The target was the Tol-pal system-associated acyl-CoA thioesterase from Pseudomonadota: MTAKAHILPLRVYYEDTDAAGVVYHANYLRFMERGRAEFLRELGHDLTALRAGSGINWAVKRLAIEYIAPGRLDDALLVVTTVEALRGASVDLRQQVKRGDTMLTDSTLTLVCMNEAGRPVRLPSDARRALGERTTADRDDVTPD

The starting binder was an antibody Fv: VH: QVQLVQSGAEVKKPGSSVKVSCKASGGSLSVHEISWVRQAPGQGLEWMGWIIQFLGDKNYAQKFQGRVIITADESSNTAYMELNSLKSEDTAVYYCAKESYTLDVKKKKNELEIDTIWGQGTMVTVSS VL: DIVLTQTPLSLPVSLGDQASISCRSSQSVLESDSNIFFHWYLQKPGQSPKLLIYKASNRASGVPDRFSGSGSGTDFTLKISRVEAEDLGVYFCSQHLFFKTETFGAGTKLELK

Modelled complex:
Amino acid sequence: MTAKAHILPLRVYYEDTDAAGVVYHANYLRFMERGRAEFLRELGHDLTALRAGSGINWAVKRLAIEYIAPGRLDDALLVVTTVEALRGASVDLRQQVKRGDTMLTDSTLTLVCMNEAGRPVRLPSDARRALGERTTADRDDVTPD
Amino acid sequence: QVQLVQSGAEVKKPGSSVKVSCKASGGSLSVHEISWVRQAPGQGLEWMGWIIQFLGDKNYAQKFQGRVIITADESSNTAYMELNSLKSEDTAVYYCAKESYTLDVKKKKNELEIDTIWGQGTMVTVSS
Amino acid sequence: DIVLTQTPLSLPVSLGDQASISCRSSQSVLESDSNIFFHWYLQKPGQSPKLLIYKASNRASGVPDRFSGSGSGTDFTLKISRVEAEDLGVYFCSQHLFFKTETFGAGTKLELK
């Protein structure tokens, strides 16, 4: 079984940079969100369609990010998303923003699957299966029920 | 498995245009760099340009700037290269190529892995 | 403008020989710009080019371990430890500036004596 990362290309625009001429630190979170959205779409889980069909929403429960090197105007970047672990109602991701082989940020985060009432609910079975195919961790921390 | 299938051979008159298609099966072209490269008979490879449709971004080799138009259509998963104002020197095989970046998350390296897939080529002959 | 100079342009061999092909770039890979990648391709007669080595030294999927690449800066080398009949064709080096440009060498024809 080969676990491969999801990769989304981005370009840094003027609006992404701060007065120092580099990507403003908070905008990496927006880059990462675009990466997650396209990753979930590739797995068949368009965020809008999922919410409309089942009332299920993904939320970030926790995020930790390390800023390693600056991104600059007109840089071509890659948002790399990997699945590190699955739980009943949550998934742990690692997301990196890279310029070629140069790492600009490294982060970990937990997504939680929630209903309209804001309560955690089980990952849909098709989402759990698809995310499990992408997981880097051993499968023994993934529960079917 | 990803495959790139190009349109068939064409014979063109000087001053006309040609549009070569490159259709992918087994994967989307949209987020990948799609390059066009030509090879004149008995000669080497010459890069013409690339497109990354998801970004709306393109770049052309300076030699072809103003004569080449590279486009892509997400719904048909097809890239196109149009070359205008054809001359006899444009007689060549035209290739599309898809360059993909991946990262194997089980390896400890944080280095990109690269894969490149080429189409079969399209012969374009420009003669009077 | 990047120029890649391959040597030799023609390399006659016998099957089982070791072969070595050099490529020199007019522009060094800059350490602070890790967006420059160096590749080797093989084009067999009547076929499209096929990626052999990416990022100077990494074998592409399905490439036998008799192929190896080395080098950095401006000087790069492709070696074949024992040439087989399926290895005959034209070898191209390339330098790919990530999201910018790509340049090819003129090619080295590996052919039987």

Numbering is sequential along each chain. Binder residues are marked HC (heavy chain) or LC (light chain), and unmarked residues belong to the target. The site combined nonpolar strand residues, including Pro9, Leu10 and Leu78, with the N-terminal segment, the charged Arg11 and the turn at Gly100 and Asp101. All structures and binding outcomes were predicted rather than measured. Each variant was made from the baseline, the best design up to that point.

The first variant swapped HC Asp57 to Glu and LC Phe98 to Ile. The aspartate had formed a salt bridge with Arg11, and the phenylalanine had rested on Ala76 and Leu78. The swaps were predicted to make the binder more potent, and both were carried forward. The glutamate kept the bridge, lay along Arg11 and hydrogen-bonded to Tyr13, while the isoleucine made no lasting contact. The longer acid's reach plausibly helped, although neither swap was tested alone.

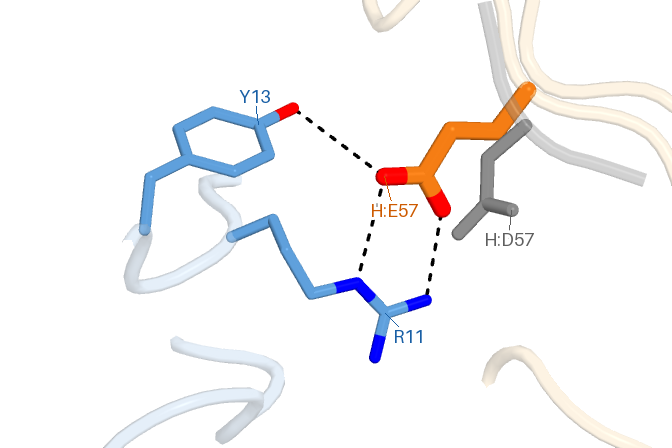
HC Asp57 to Glu beside Arg11 and Tyr13, with the old side chain gray, the new one orange and target residues blue. Each close-up shows one of several predicted models, with close polar atoms joined by dashes; the description keeps to bonds found in a majority of the models.

Next came HC Thr102 to Leu, HC Asp115 to Glu, LC Ser34 to Gly and LC Phe37 to Tyr. The HC pair had made little or no contact, both LC residues had touched Asp101, and the serine had hydrogen-bonded to Arg99 and Thr102. Once these swaps were in place, computed affinity was lower. The leucine reached Lys4, but the glutamate and glycine engaged nothing and the tyrosine only grazed the turn. A loosened hold on that turn was a likely cause.

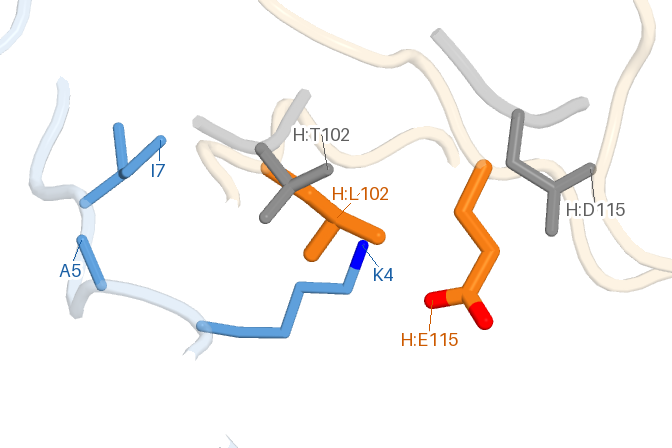
HC Thr102 to Leu and HC Asp115 to Glu, with Lys4, Ala5 and Ile7.

HC Leu55 to Asn was paired with HC Asn110 to Ser. The leucine had covered Pro9 and Leu10, while HC Asn110 had hydrogen-bonded to Lys98 and touched Met103. The pair weakened predicted binding. HC Asn55 made no stable contact, and the serine kept only a backbone bond to Lys98. A polar amide probably suited the nonpolar patch poorly.

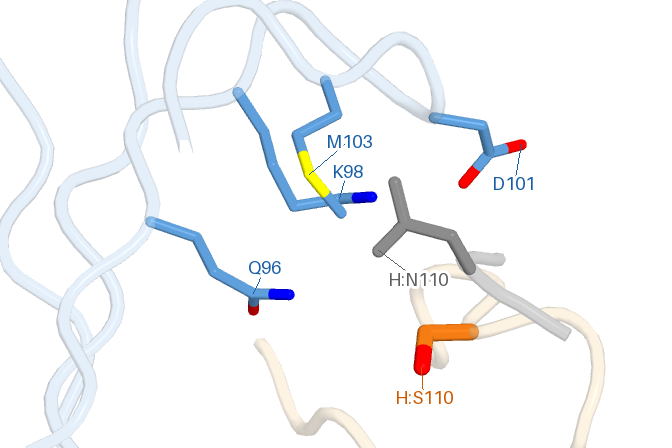
HC Asn110 to Ser, with Lys98 and Met103.

Another variant combined HC Thr102 to Met, HC Val105 to Ile, HC Leu112 to Asp and LC Lys55 to Tyr. The threonine had brushed the N-terminal segment, and the valine had sat against Ala3, Thr82 and Thr136. The leucine had contacted Leu78, Lys98 and Gly100, and the lysine had paired with Asp101. Modelled affinity appeared far lower than the baseline's. No reliable bound arrangement emerged, so blaming the lost ion pair or the new charge near Leu78 remained conjecture.

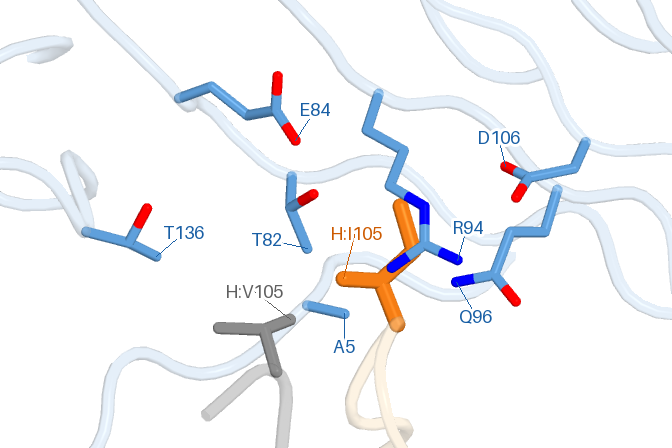
HC Val105 to Ile, laid onto the baseline's pose near Thr82 and Thr136.

HC Leu103 to Ile, HC Asn110 to Ser, LC Phe37 to Tyr and LC Phe99 to Leu followed. These positions had touched, respectively, Val80; Lys98 and Met103; Asp101; and Pro9, Arg11, Ala76 and Leu78. The set was expected to render the binder less potent. The isoleucine added contacts, but the serine lost Met103, the tyrosine lost Asp101, and LC Leu99 lost Pro9 and Leu78. Having also appeared in an earlier weaker variant, the tyrosine was a reasonable suspect.

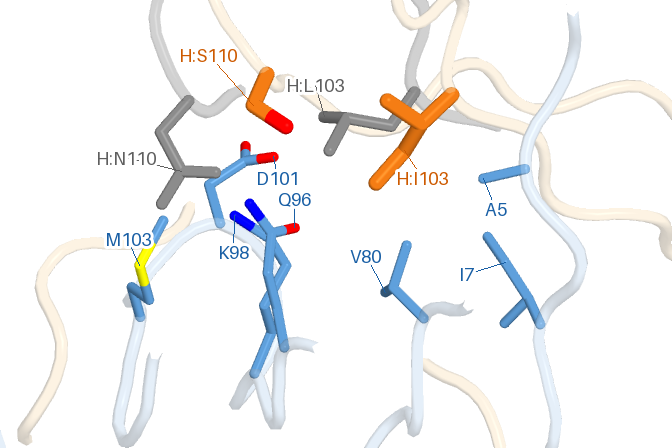
HC Leu103 to Ile and HC Asn110 to Ser, with Val80, Lys98 and Met103.

HC Asn110 to Ser was then combined with LC Phe99 to Met, again altering the partner of Lys98 and the ring over Pro9, Ala76 and Leu78. With both in the sequence, predicted affinity was about the same, and the baseline stood. The serine hydrogen-bonded to Gln96 and Lys98, and the methionine lay against Arg11 and Ala76. This suggested that the serine alone had not caused the earlier declines.

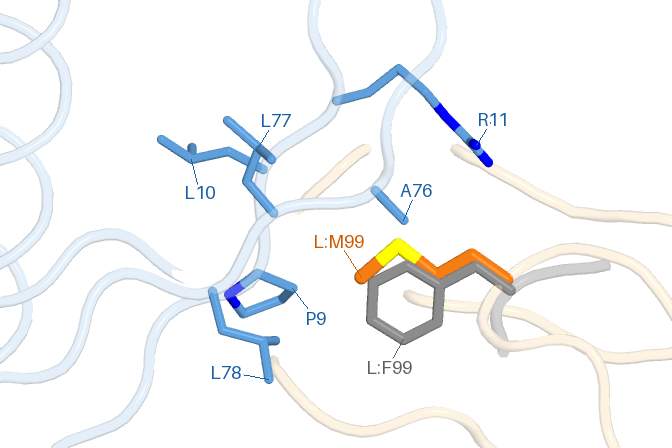
LC Phe99 to Met, with Pro9, Arg11, Ala76 and Leu78.

HC Leu103 to Ile and HC Asn110 to Ala replaced the residue on Val80 and the one on Lys98 and Met103. The swaps left computed binding essentially unchanged and were not kept. The isoleucine touched Val80 and Lys98, whereas the alanine merely skimmed Gln96 and Lys98. Either the asparagine's hydrogen bonds were dispensable or the added packing offset their loss.

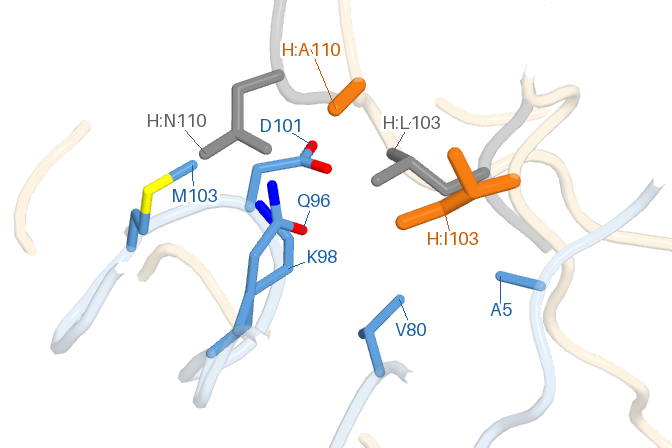
HC Leu103 to Ile and HC Asn110 to Ala, with Val80, Gln96 and Lys98.

The next variant carried HC Leu55 to Phe, HC Val105 to Lys, HC Asn110 to Leu and LC Asn35 to Ile. The HC residues had engaged the Pro9 patch, the Thr82 patch and Lys98, respectively, while LC Asn35 had grazed Gly100. Its predicted affinity fell far below the baseline's. The complex could not be modelled with confidence, so contacts gave no explanation, though a lysine may have fitted badly in the valine's place.

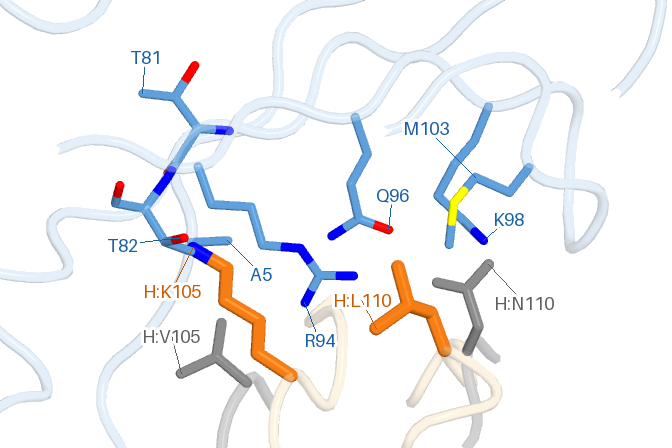
HC Val105 to Lys and HC Asn110 to Leu, laid onto the baseline's pose near Thr82 and Lys98.

HC Val105 to Ser and HC Asn110 to Trp changed the residue against Ala3, Thr82 and Thr136 and the one against Lys98 and Met103. The binder was predicted to be about equally potent, and the baseline was retained. The serine touched only Thr82, but the tryptophan spread over Arg94, Gln96 and Met103. Its broad ring may have compensated for the valine's lost packing.

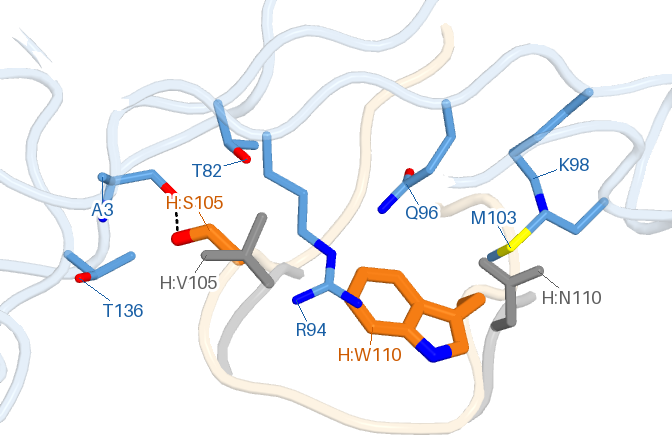
HC Asn110 to Trp and HC Val105 to Ser, with Thr82, Arg94, Gln96 and Met103.

HC Phe54 to Trp, HC Thr102 to Trp, HC Val105 to Thr and LC Lys55 to Asn came together. The phenylalanine had rested on Leu8 and Glu38, the threonine lightly near Lys4, and the valine on the Thr82 patch, while the lysine had bridged to Asp101. Once they were swapped, computed affinity was far lower. No dependable placement was found. Crowding by the tryptophans was one possible cause, and removal of the charge facing Asp101 was again another.

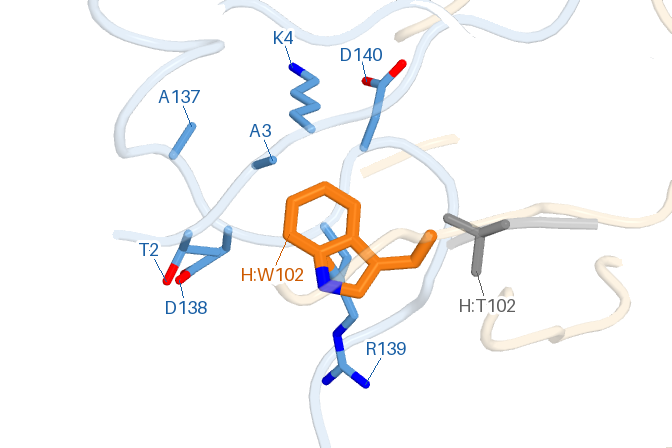
HC Thr102 to Trp, with Thr2, Ala3 and Lys4.

HC Phe54 to Tyr and LC Asn35 to Asp altered the ring on Leu8 and Glu38 and the amide that brushed Gly100. The pair strengthened predicted binding and entered the baseline. The tyrosine preserved the ring's contacts, and the aspartate settled against Arg99. Charge attraction may have helped, although no salt bridge appeared there and the swaps were not separated.

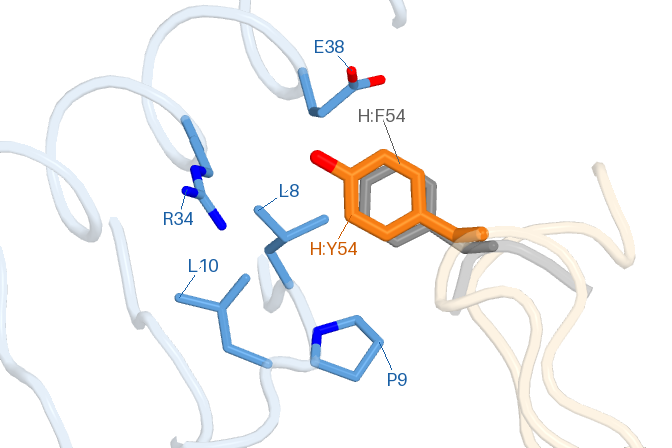
HC Phe54 to Tyr, with Leu8, Arg34 and Glu38.

HC Glu57 to Gln and HC Leu103 to Phe replaced the partner of Arg11 and Tyr13 and the residue on Val80. Modelled affinity seemed lower than that of the new baseline. The glutamine hydrogen-bonded to both partners but could form no salt bridge. The phenylalanine contacted Val80 and Lys98, while nearby HC Val105 lost Ala3. Either the missing charge or a displaced loop could have been responsible.

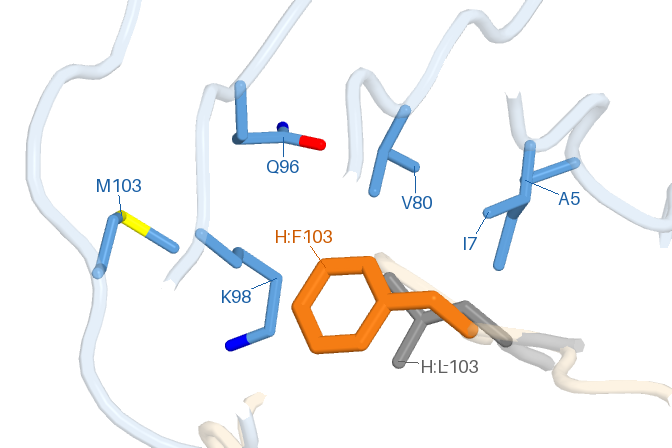
HC Leu103 to Phe, with Val80 and Lys98.

A further variant made the swaps HC Thr102 to Leu, HC Lys108 to Pro, HC Lys109 to Asp and LC Glu31 to Asp. The threonine had skimmed Lys4, Ala5 and Ile7, and the others had lacked persistent contacts. The set was predicted to make the binder more potent and became the baseline. The leucine met Lys4, the proline lay against Arg94 with a backbone bond to Gln96, and HC Asp109 formed a salt bridge with Arg94. LC Asp31 stayed unengaged. Replacing lysines near an arginine plausibly improved charge complementarity, though no swap could be credited alone.

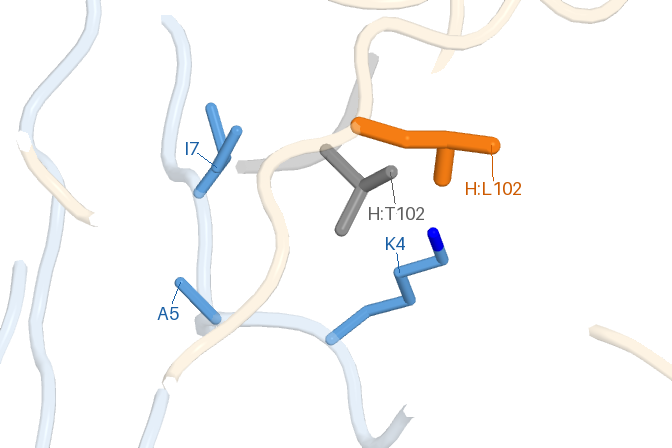
HC Thr102 to Leu, with Lys4, Ala5 and Ile7.

HC Val105 to Met was joined by HC Glu111 to His, LC Asp35 to Gln and LC Phe37 to His. The valine had nestled among Ala3, Lys4, Ala5, Thr82 and Thr136, the aspartate had touched Arg99, and the others had touched Asp101. With these swaps present, expected affinity was far lower. The methionine retained only Thr136, neither histidine held a contact, and the glutamine turned to the Ala76 backbone. Backbone bonds to Ala3 and Ala5 vanished, suggesting that the HC loop had shifted off the N-terminal segment.

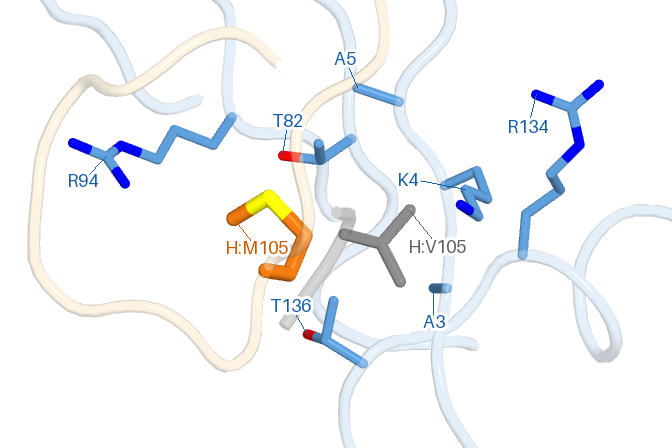
HC Val105 to Met, with Ala3, Thr82 and Thr136.

HC Leu103 to Trp and HC Val105 to Gly changed the residues whose backbones paired with Ala5 and Ala3. The swaps weakened computed binding. The tryptophan kept its backbone bond and reached Val80 and Gln96, but the glycine gave up the valine's contacts, and HC Glu113 lost a salt bridge with Lys4. A flexible glycine probably anchored the loop poorly, although the tryptophan's bulk may have contributed.

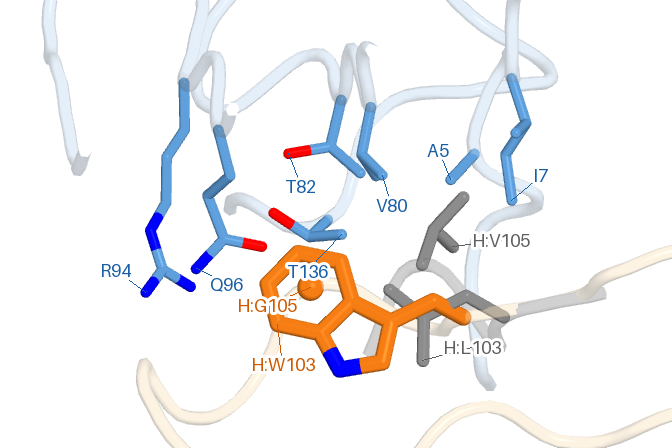
HC Leu103 to Trp and HC Val105 to Gly, with Ala5, Val80, Thr82 and Gln96.

The best design carried HC Tyr54, HC Glu57, HC Leu102, HC Pro108, HC Asp109, LC Asp31, LC Asp35 and LC Ile98. Its interface was modelled with confidence, and it was predicted to bind far better than the starting Fv: VH: QVQLVQSGAEVKKPGSSVKVSCKASGGSLSVHEISWVRQAPGQGLEWMGWIIQYLGEKNYAQKFQGRVIITADESSNTAYMELNSLKSEDTAVYYCAKESYLLDVKKPDNELEIDTIWGQGTMVTVSS VL: DIVLTQTPLSLPVSLGDQASISCRSSQSVLDSDSDIFFHWYLQKPGQSPKLLIYKASNRASGVPDRFSGSGSGTDFTLKISRVEAEDLGVYFCSQHLIFKTETFGAGTKLELK

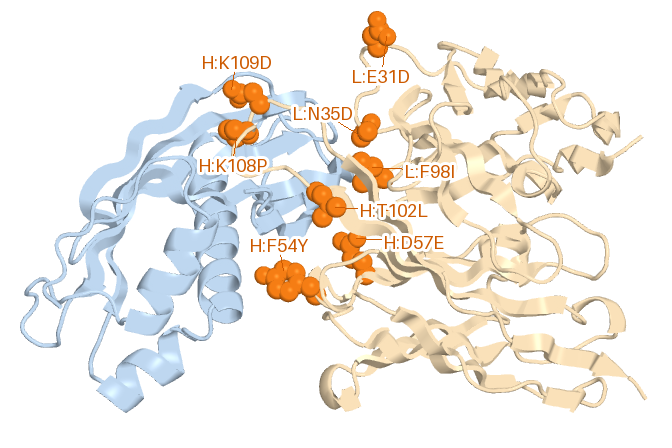
The final complex, with the target pale blue, the binder pale orange and side chains differing from the start as orange spheres.

Although swaps were always judged in groups, the predictions favored a nonpolar center bordered by complementary charges. Packing came from HC Leu55, HC Leu112 and LC Phe99 over Pro9, Leu10 and Leu78, an aromatic ring at HC 54, and a compact valine at HC 105 beside the N-terminal segment. The preferred charges were acids at HC 57, HC 109 and LC 35, facing Arg11, Arg94 and Arg99, and a lysine at LC 55 facing Asp101, where LC Ser34 and LC Phe37 also held the turn. HC 110 accepted varied side chains. The predictions argued against variants that lengthened or removed the side chain at HC 105, put polar residues at HC 55 or HC 112, replaced LC Phe37, or neutralized a salt bridge.